A tyrosine on a beta strand, with leucine and methionine side chains for neighbours, is the landmark of this site on the anthranilate phosphoribosyltransferase protein from Nitrososphaerota. The sequence used may be just one domain of the protein.

Target: MTDAYVMLNCELGAEAEIVEKLKELEQVVDVFETIGTHDMLVKLQAENFEKIREIVSWNIQKLDKVRSTATLIKKDN

Starting 69-residue minibinder: SPSLSAAGLRAARFRRLRRLAERIREVLPFLLEARRNPDEFADVDLREVSRRIRYYARQYELVQRLLAQ

A model of the two together, with the target as the first chain:
């Protein structure tokens, strides 16, 4: 199992909608809104780092009103 | 949802703040490790990692101030 963090910025007012869509993904362990910004910290867990990249590319970065992402994934051995 | 008492709303806010503090304590060492050993991480952008370390350090300070109120 591989952990990753996605730091996500969204459009104003989209937070609840994005949180609900993220929680539909089984690999999303938790979602946290940071204070005073339109940023979220998303914790992912998946089989390997290739699966993490797939989820970020196809299921997170393509969400409507997601403005940017930065993903932190430690490589598998 | 049903109306919440003022005490209930404060308790819910403190729980959210404590959970956020816990996750920042997880992600900051991860970011520091990525800056120190970028070859162990996928597609690391060191400028972005440094910006995020500063961002979450400031978030942690804010969370601690709010928890102290």
């Amino acid at each position: 199992m591989t952990d990753a963090y996605v730091m996500l910025n969204c459009e104003l007012g989209a937070e609840a909608e994005i949180v609900e869509k993220l929680k539909e993904l089984e690999q999303v362990v938790d979602v946290f809104e940071t204070i005073g910004t339109h940023d979220m910290l998303v914790k992912l867990q998946a089989e390997n780092f290739e699966k993490i990249r797939e989820i970020v590319s196809w299921n997170i970065q393509k969400l409507d009103k997601v403005r940017s992402t930065a993903t932190l994934i430690k490589k598998d051995n | 949802s049903p109306s919440l008492s003022a005490a209930g709303l404060r308790a819910a806010r403190f729980r959210r703040l404590r959970r956020l503090a816990e996750r920042i304590r997880e992600v900051l060492p991860f970011l520091l490790e990525a800056r120190r050993n970028p070859d162990e991480f996928a597609d690391v952008d060191l400028r972005e990692v440094s910006r995020r370390i500063r961002y979450y350090a400031r978030q942690y300070e804010l969370v601690q101030r709010l928890l102290a109120q």

All structures and binding effects here come from computation, with no measurement behind them.

The binder's first helix lies across target Y5, F32 and L72, and its second meets target M7 and the T34–T37 loop. The connecting loop runs alongside target L72–K75. Substitutions always refer to the binder, and each design is compared with the running best, initially the starting sequence.

## Design 1: F41Q

F41Q is predicted to weaken binding sharply. In the binder's loop, F41 lies against target L72, I73 and K74, whereas glutamine touches only target F49. Binder E33 and E40 also lose their salt bridges to target K74, suggesting that a flexible, polar side chain cannot hold the loop in place.

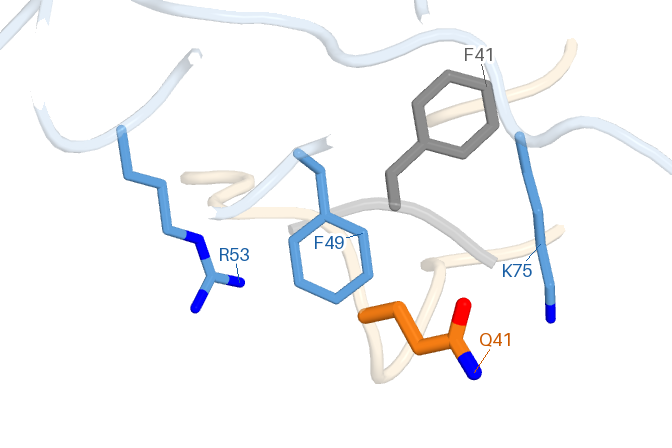
F41Q near target F49, R53 and K75, with the old binder overlaid on the new pose (old side chain gray, new one orange, target residues blue). Dashes in these pictures mark polar contacts in a single prediction; the text goes by what most predictions agree on, which may be fewer bonds.

## Design 2: F41V and Y56I

With F41V and Y56I together, the design ranks far lower. Both trade aromatic rings for smaller, branched side chains, one in the loop and one on the second helix, where Y56 covers target M7 and L41. The complex cannot be modelled with confidence, so the new contacts are unknown and neither substitution can be singled out.

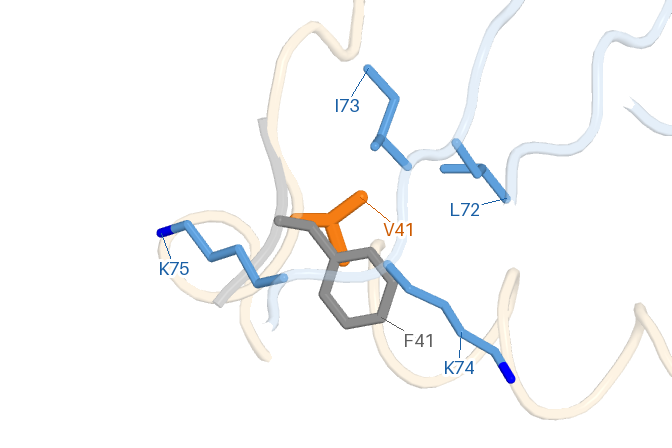
F41V with target L72, I73, K74 and K75.

## Design 3: F41L

Predicted affinity decreases steeply with F41L. Leucine keeps the contact with target L72 but misses I73 and K74, and the backbone hydrogen bond between binder E40 and target K75 disappears. Hydrophobicity alone seems insufficient without the reach and flat face of a ring.

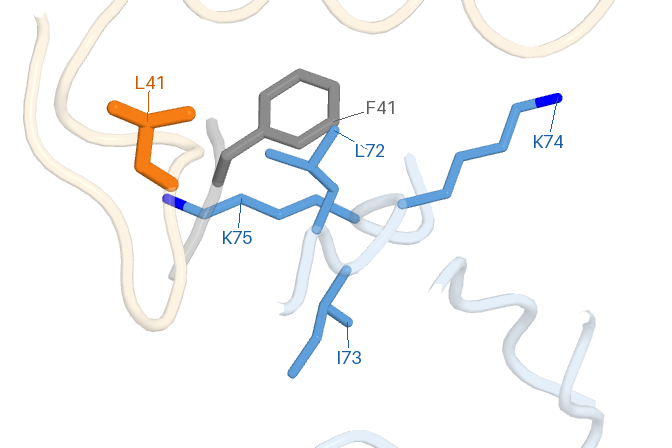
F41L with target L72, I73, K74 and K75.

## Design 4: L62I

L62I leaves predicted binding essentially unchanged. On the second helix, leucine only grazes target I35, while isoleucine rests against it. This peripheral contact apparently adds little, and L62 stays.

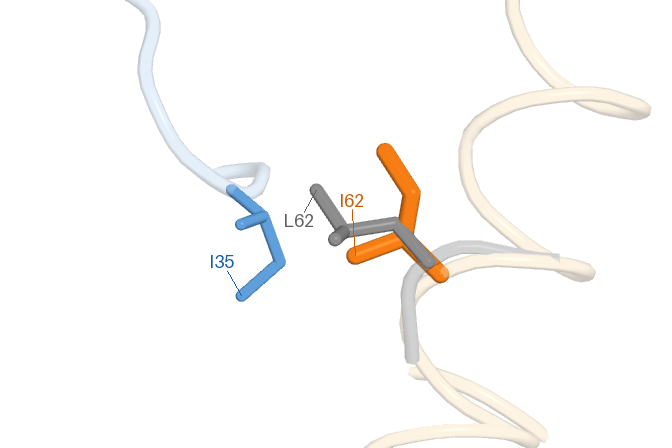
L62I beside target I35.

## Design 5: A42S

A42S ranks about level with the running best. This loop position keeps its backbone hydrogen bond to target I73, and the serine hydroxyl adds a bond to target R53, while binder E40 loses its salt bridge to target K74. The new bond may simply replace one with water. The substitution is not kept.

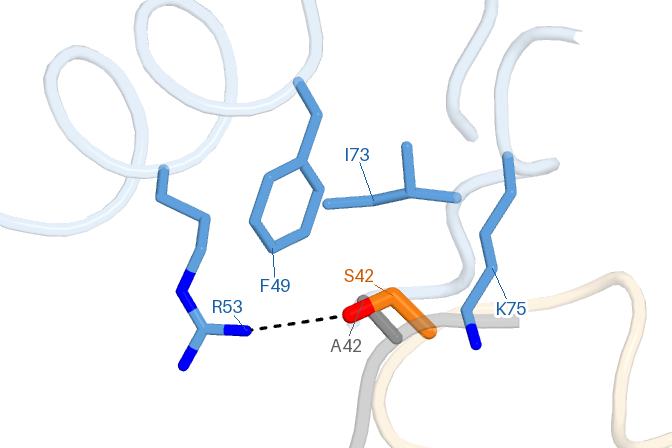
A42S with target F49, R53, I73 and K75.

## Design 6: F41D

F41D is expected to hurt badly. Aspartate makes no lasting contact with the target, and the backbone of binder D39 lets go of target K75. A short, charged side chain is probably a poor match for the nonpolar surface that phenylalanine covers, even with lysines nearby.

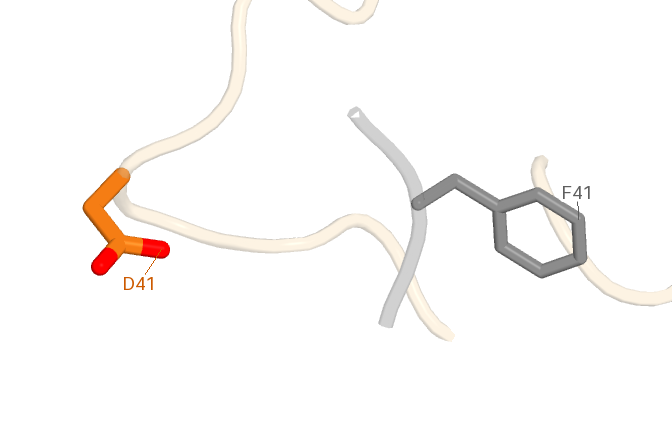
F41D, with the old binder overlaid on the new pose and no target residue close enough to draw.

## Design 7: E33D

E33D is predicted to strengthen binding. Near the end of the first helix, aspartate keeps glutamate's salt bridge to target K74. Binder A34 now packs against target L72 and binder A42 against target I73, although binder E26 loses its bridge to target K43. The shorter acid may let the helix end and loop settle closer. E33D joins the running best.

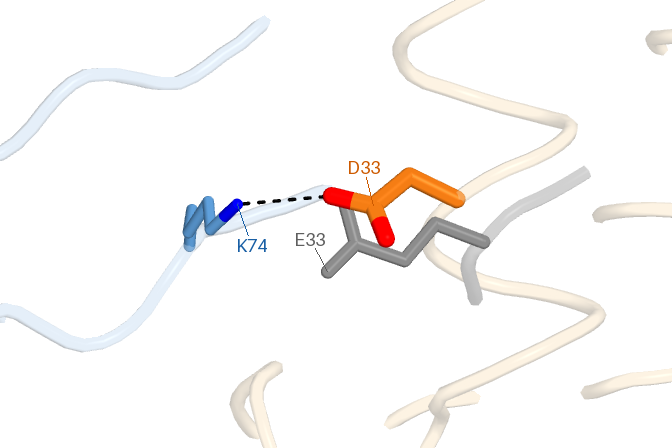
E33D beside target K74.

## Design 8: F41Y

The design with F41Y ranks lower. Tyrosine covers target L72, I73 and K74 just as phenylalanine does, so the contacts do not explain the drop. One possibility is that the added hydroxyl is partly shielded from water without finding a partner.

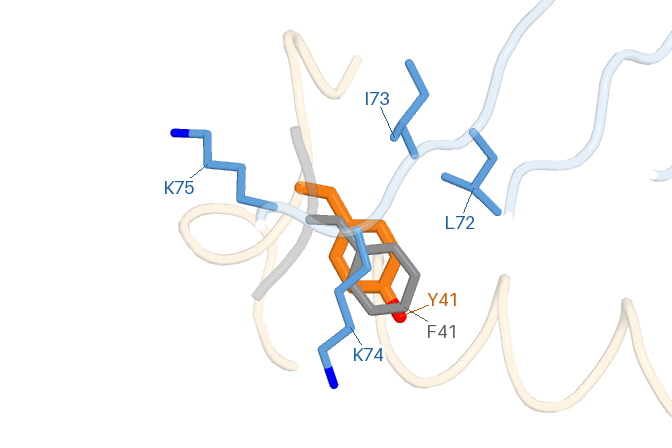
F41Y with target L72, I73, K74 and K75.

## Design 9: F41W

Predicted affinity decreases greatly with F41W. Tryptophan still reaches target L72, I73 and K74, but binder F30 comes away from L72 and K74. The larger ring may crowd its neighbour, which would mean that this position demands the right size as well as aromatic character.

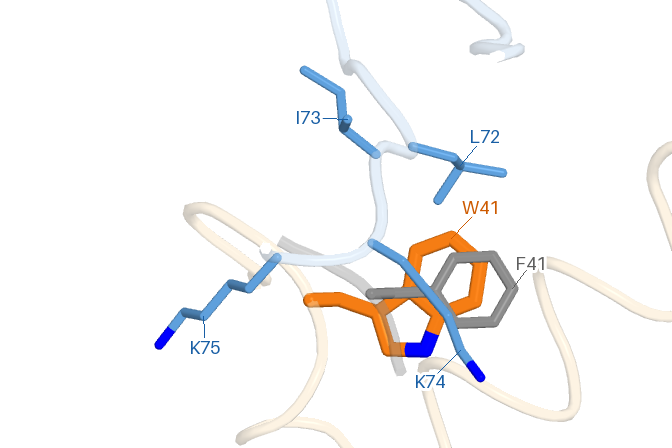
F41W with target L72, I73, K74 and K75.

## Design 10: L31F

L31F is expected to help. From the first helix, leucine touches only target L72, whereas phenylalanine spans target Y5, M7 and L72. Binder V49 also gains contact with target L72, though binder Y56 leaves target M7. The ring plausibly fills spare room over this hydrophobic patch, and L31F is carried forward with E33D.

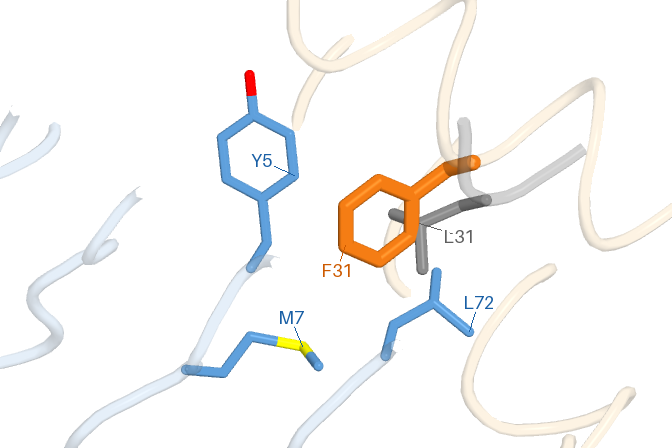
L31F with target Y5, M7 and L72.

## Design 11: L20W

L20W ranks far below the running best. Leucine on the first helix sits against target F32 and I35; tryptophan keeps F32 but swaps I35 for T34. Binder Y55 and Q59 lose side-chain contacts with target T34, including the hydrogen bond from Y55. The bulky ring appears to intrude where the second helix meets the target's loop.

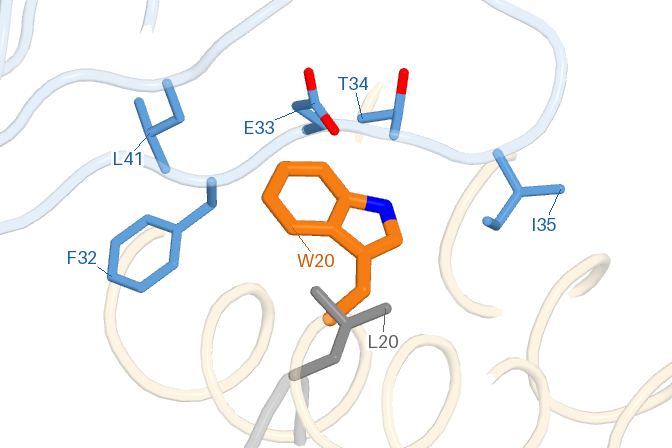
L20W with target F32, E33, T34, I35 and L41.

## Design 12: L20M and F41W

Combining L20M with F41W is predicted to weaken binding severely. Methionine keeps target I35 but loses F32. Tryptophan adds target Y5 to the usual partners of position 41, while binder V27 loses contact with that tyrosine. F41W alone fares badly in design 9 and could account for the drop, leaving the effect of L20M unknown.

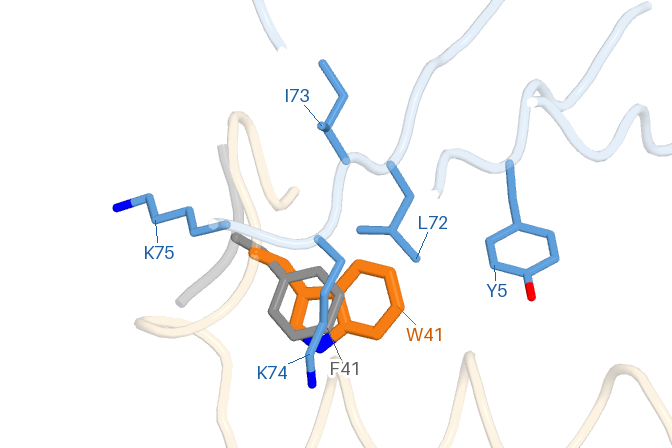
F41W with target Y5, L72, I73, K74 and K75.

## Design 13: E40D and R52L

The pair E40D and R52L is expected to hurt considerably. In the loop, aspartate keeps the backbone hydrogen bond to target K75 but loses the salt bridge to K74. On the second helix, leucine still touches target M7 but cannot reproduce arginine's bridge to target D39. Binder L20 also slips off target F32 and I35. This design alone cannot show which substitution is responsible.

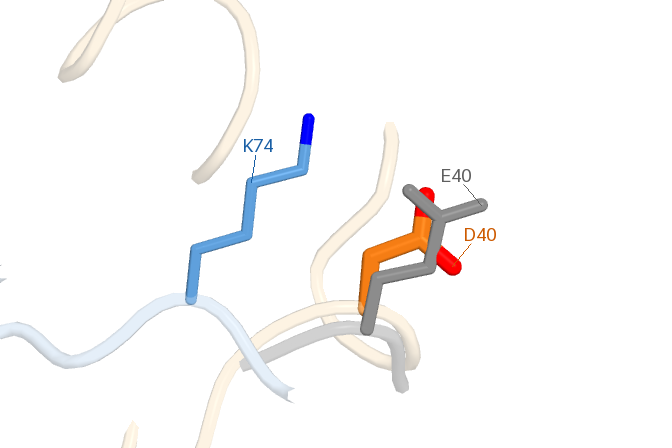
E40D beside target K74.

## Design 14: Y56F

Predicted affinity holds roughly steady with Y56F. On the second helix, the ring stays on target L41 and exchanges target T34 for M7. Binder R52 also loses its bridge to target D39. The hydroxyl seems dispensable, but removing it brings no gain, so Y56 remains.

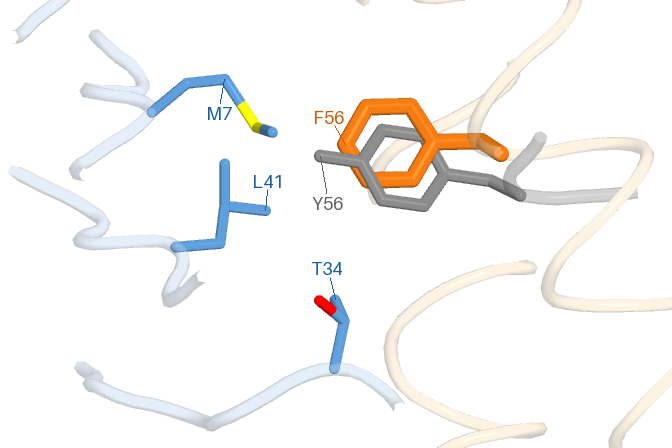
Y56F with target M7, T34 and L41.

## Design 15: E40D

On its own, E40D ranks about the same as the running best and is not kept. The backbone bond to target K75 survives, and losing the bridge to target K74 apparently costs little. That implicates R52L in design 13, alone or in combination with E40D. Since design 14 tolerates losing the bridge to target D39, arginine may offer something more, such as its length or its fit between the helices.

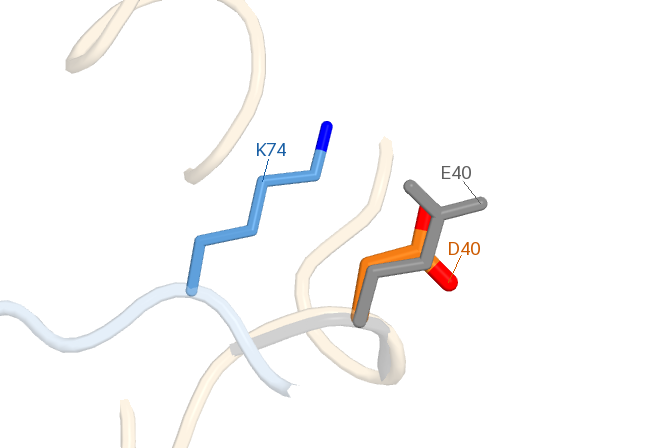
E40D near target K74.

## Design 16: I24L and A42V

Predicted affinity increases with I24L and A42V. Position 24, on the first helix, has no persistent target contact before or after. Valine in the loop retains alanine's packing on target F49 and I73 and its backbone bond to I73. Binder D39 regains its backbone bond to target K75, while binder E40 and R52 lose their salt bridges.

Valine may fill its space better, or leucine may stabilise the helix, but neither is tested alone. Both enter the running best.

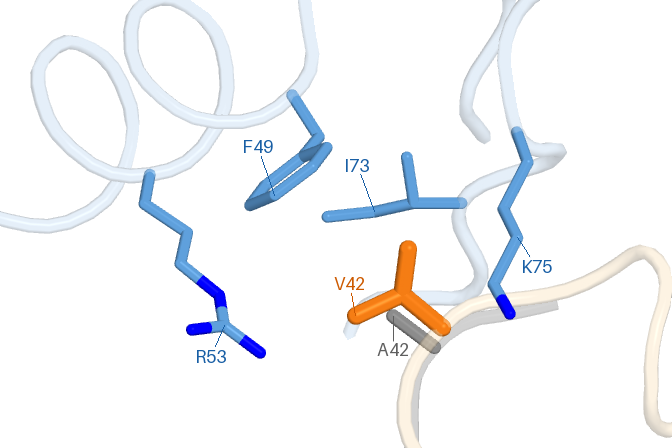
A42V with target F49, R53, I73 and K75.

## Design 17: R23I

R23I is predicted to weaken binding. Arginine on the first helix both lies against target F32 and pairs with target D30, and isoleucine preserves only the packing. Binder R19 takes over the salt bridge, but binder L20 loses target F32. Arginine's long nonpolar stem and charged tip seem better suited to this mixed surface.

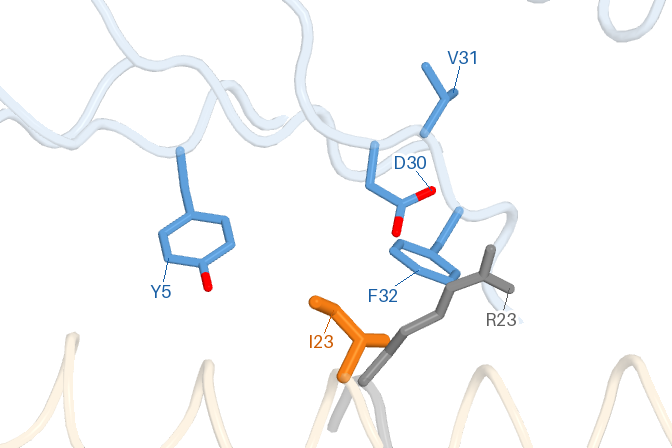
R23I with target Y5, D30, V31 and F32.

## The overall best

Design 16, carrying I24L, L31F, E33D and A42V, ranks far higher than the start and has a confidently predicted interface.

Final sequence: SPSLSAAGLRAARFRRLRRLAERLREVLPFFLDARRNPDEFVDVDLREVSRRIRYYARQYELVQRLLAQ

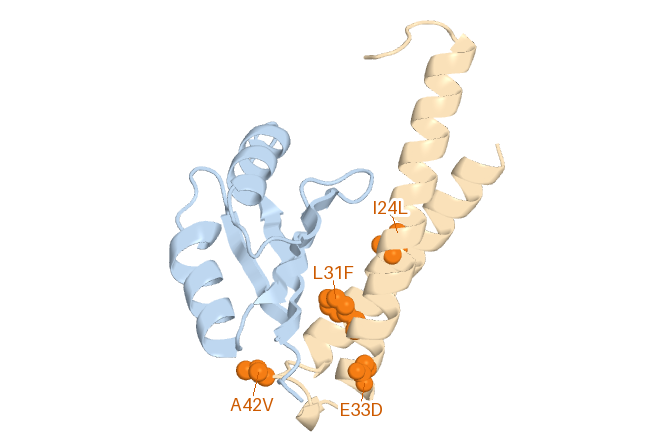
The final complex, with the target pale blue, the binder pale orange and side chains that differ from the start as orange spheres.

## What this target wants

The predictions favor a closely fitted hydrophobic centre over target Y5, M7, L41 and L72–K74. Binder F41 is the clearest requirement, since smaller, polar and larger replacements all rank lower. Phenylalanine is also preferred to leucine at binder position 31, alongside V27 and F30, and position 56 accepts tyrosine or phenylalanine.

In the modelled complex, the binder's loop makes backbone hydrogen bonds to target I73 and K75. Small side chains suit position 42, with valine favored in combination with L24. At the other end, binder L20 fits target F32 and I35 while leaving room for binder Y55 and Q59 at target T34.

Around the rim, the predictions favor a short acid at binder position 33 for target K74 and arginine at 23 for target D30. Keeping binder R52 is prudent, while positions 40 and 62 tolerate conservative changes. Avoid tryptophan at 20 or 41, and do not assume that an extra contact will raise predicted affinity.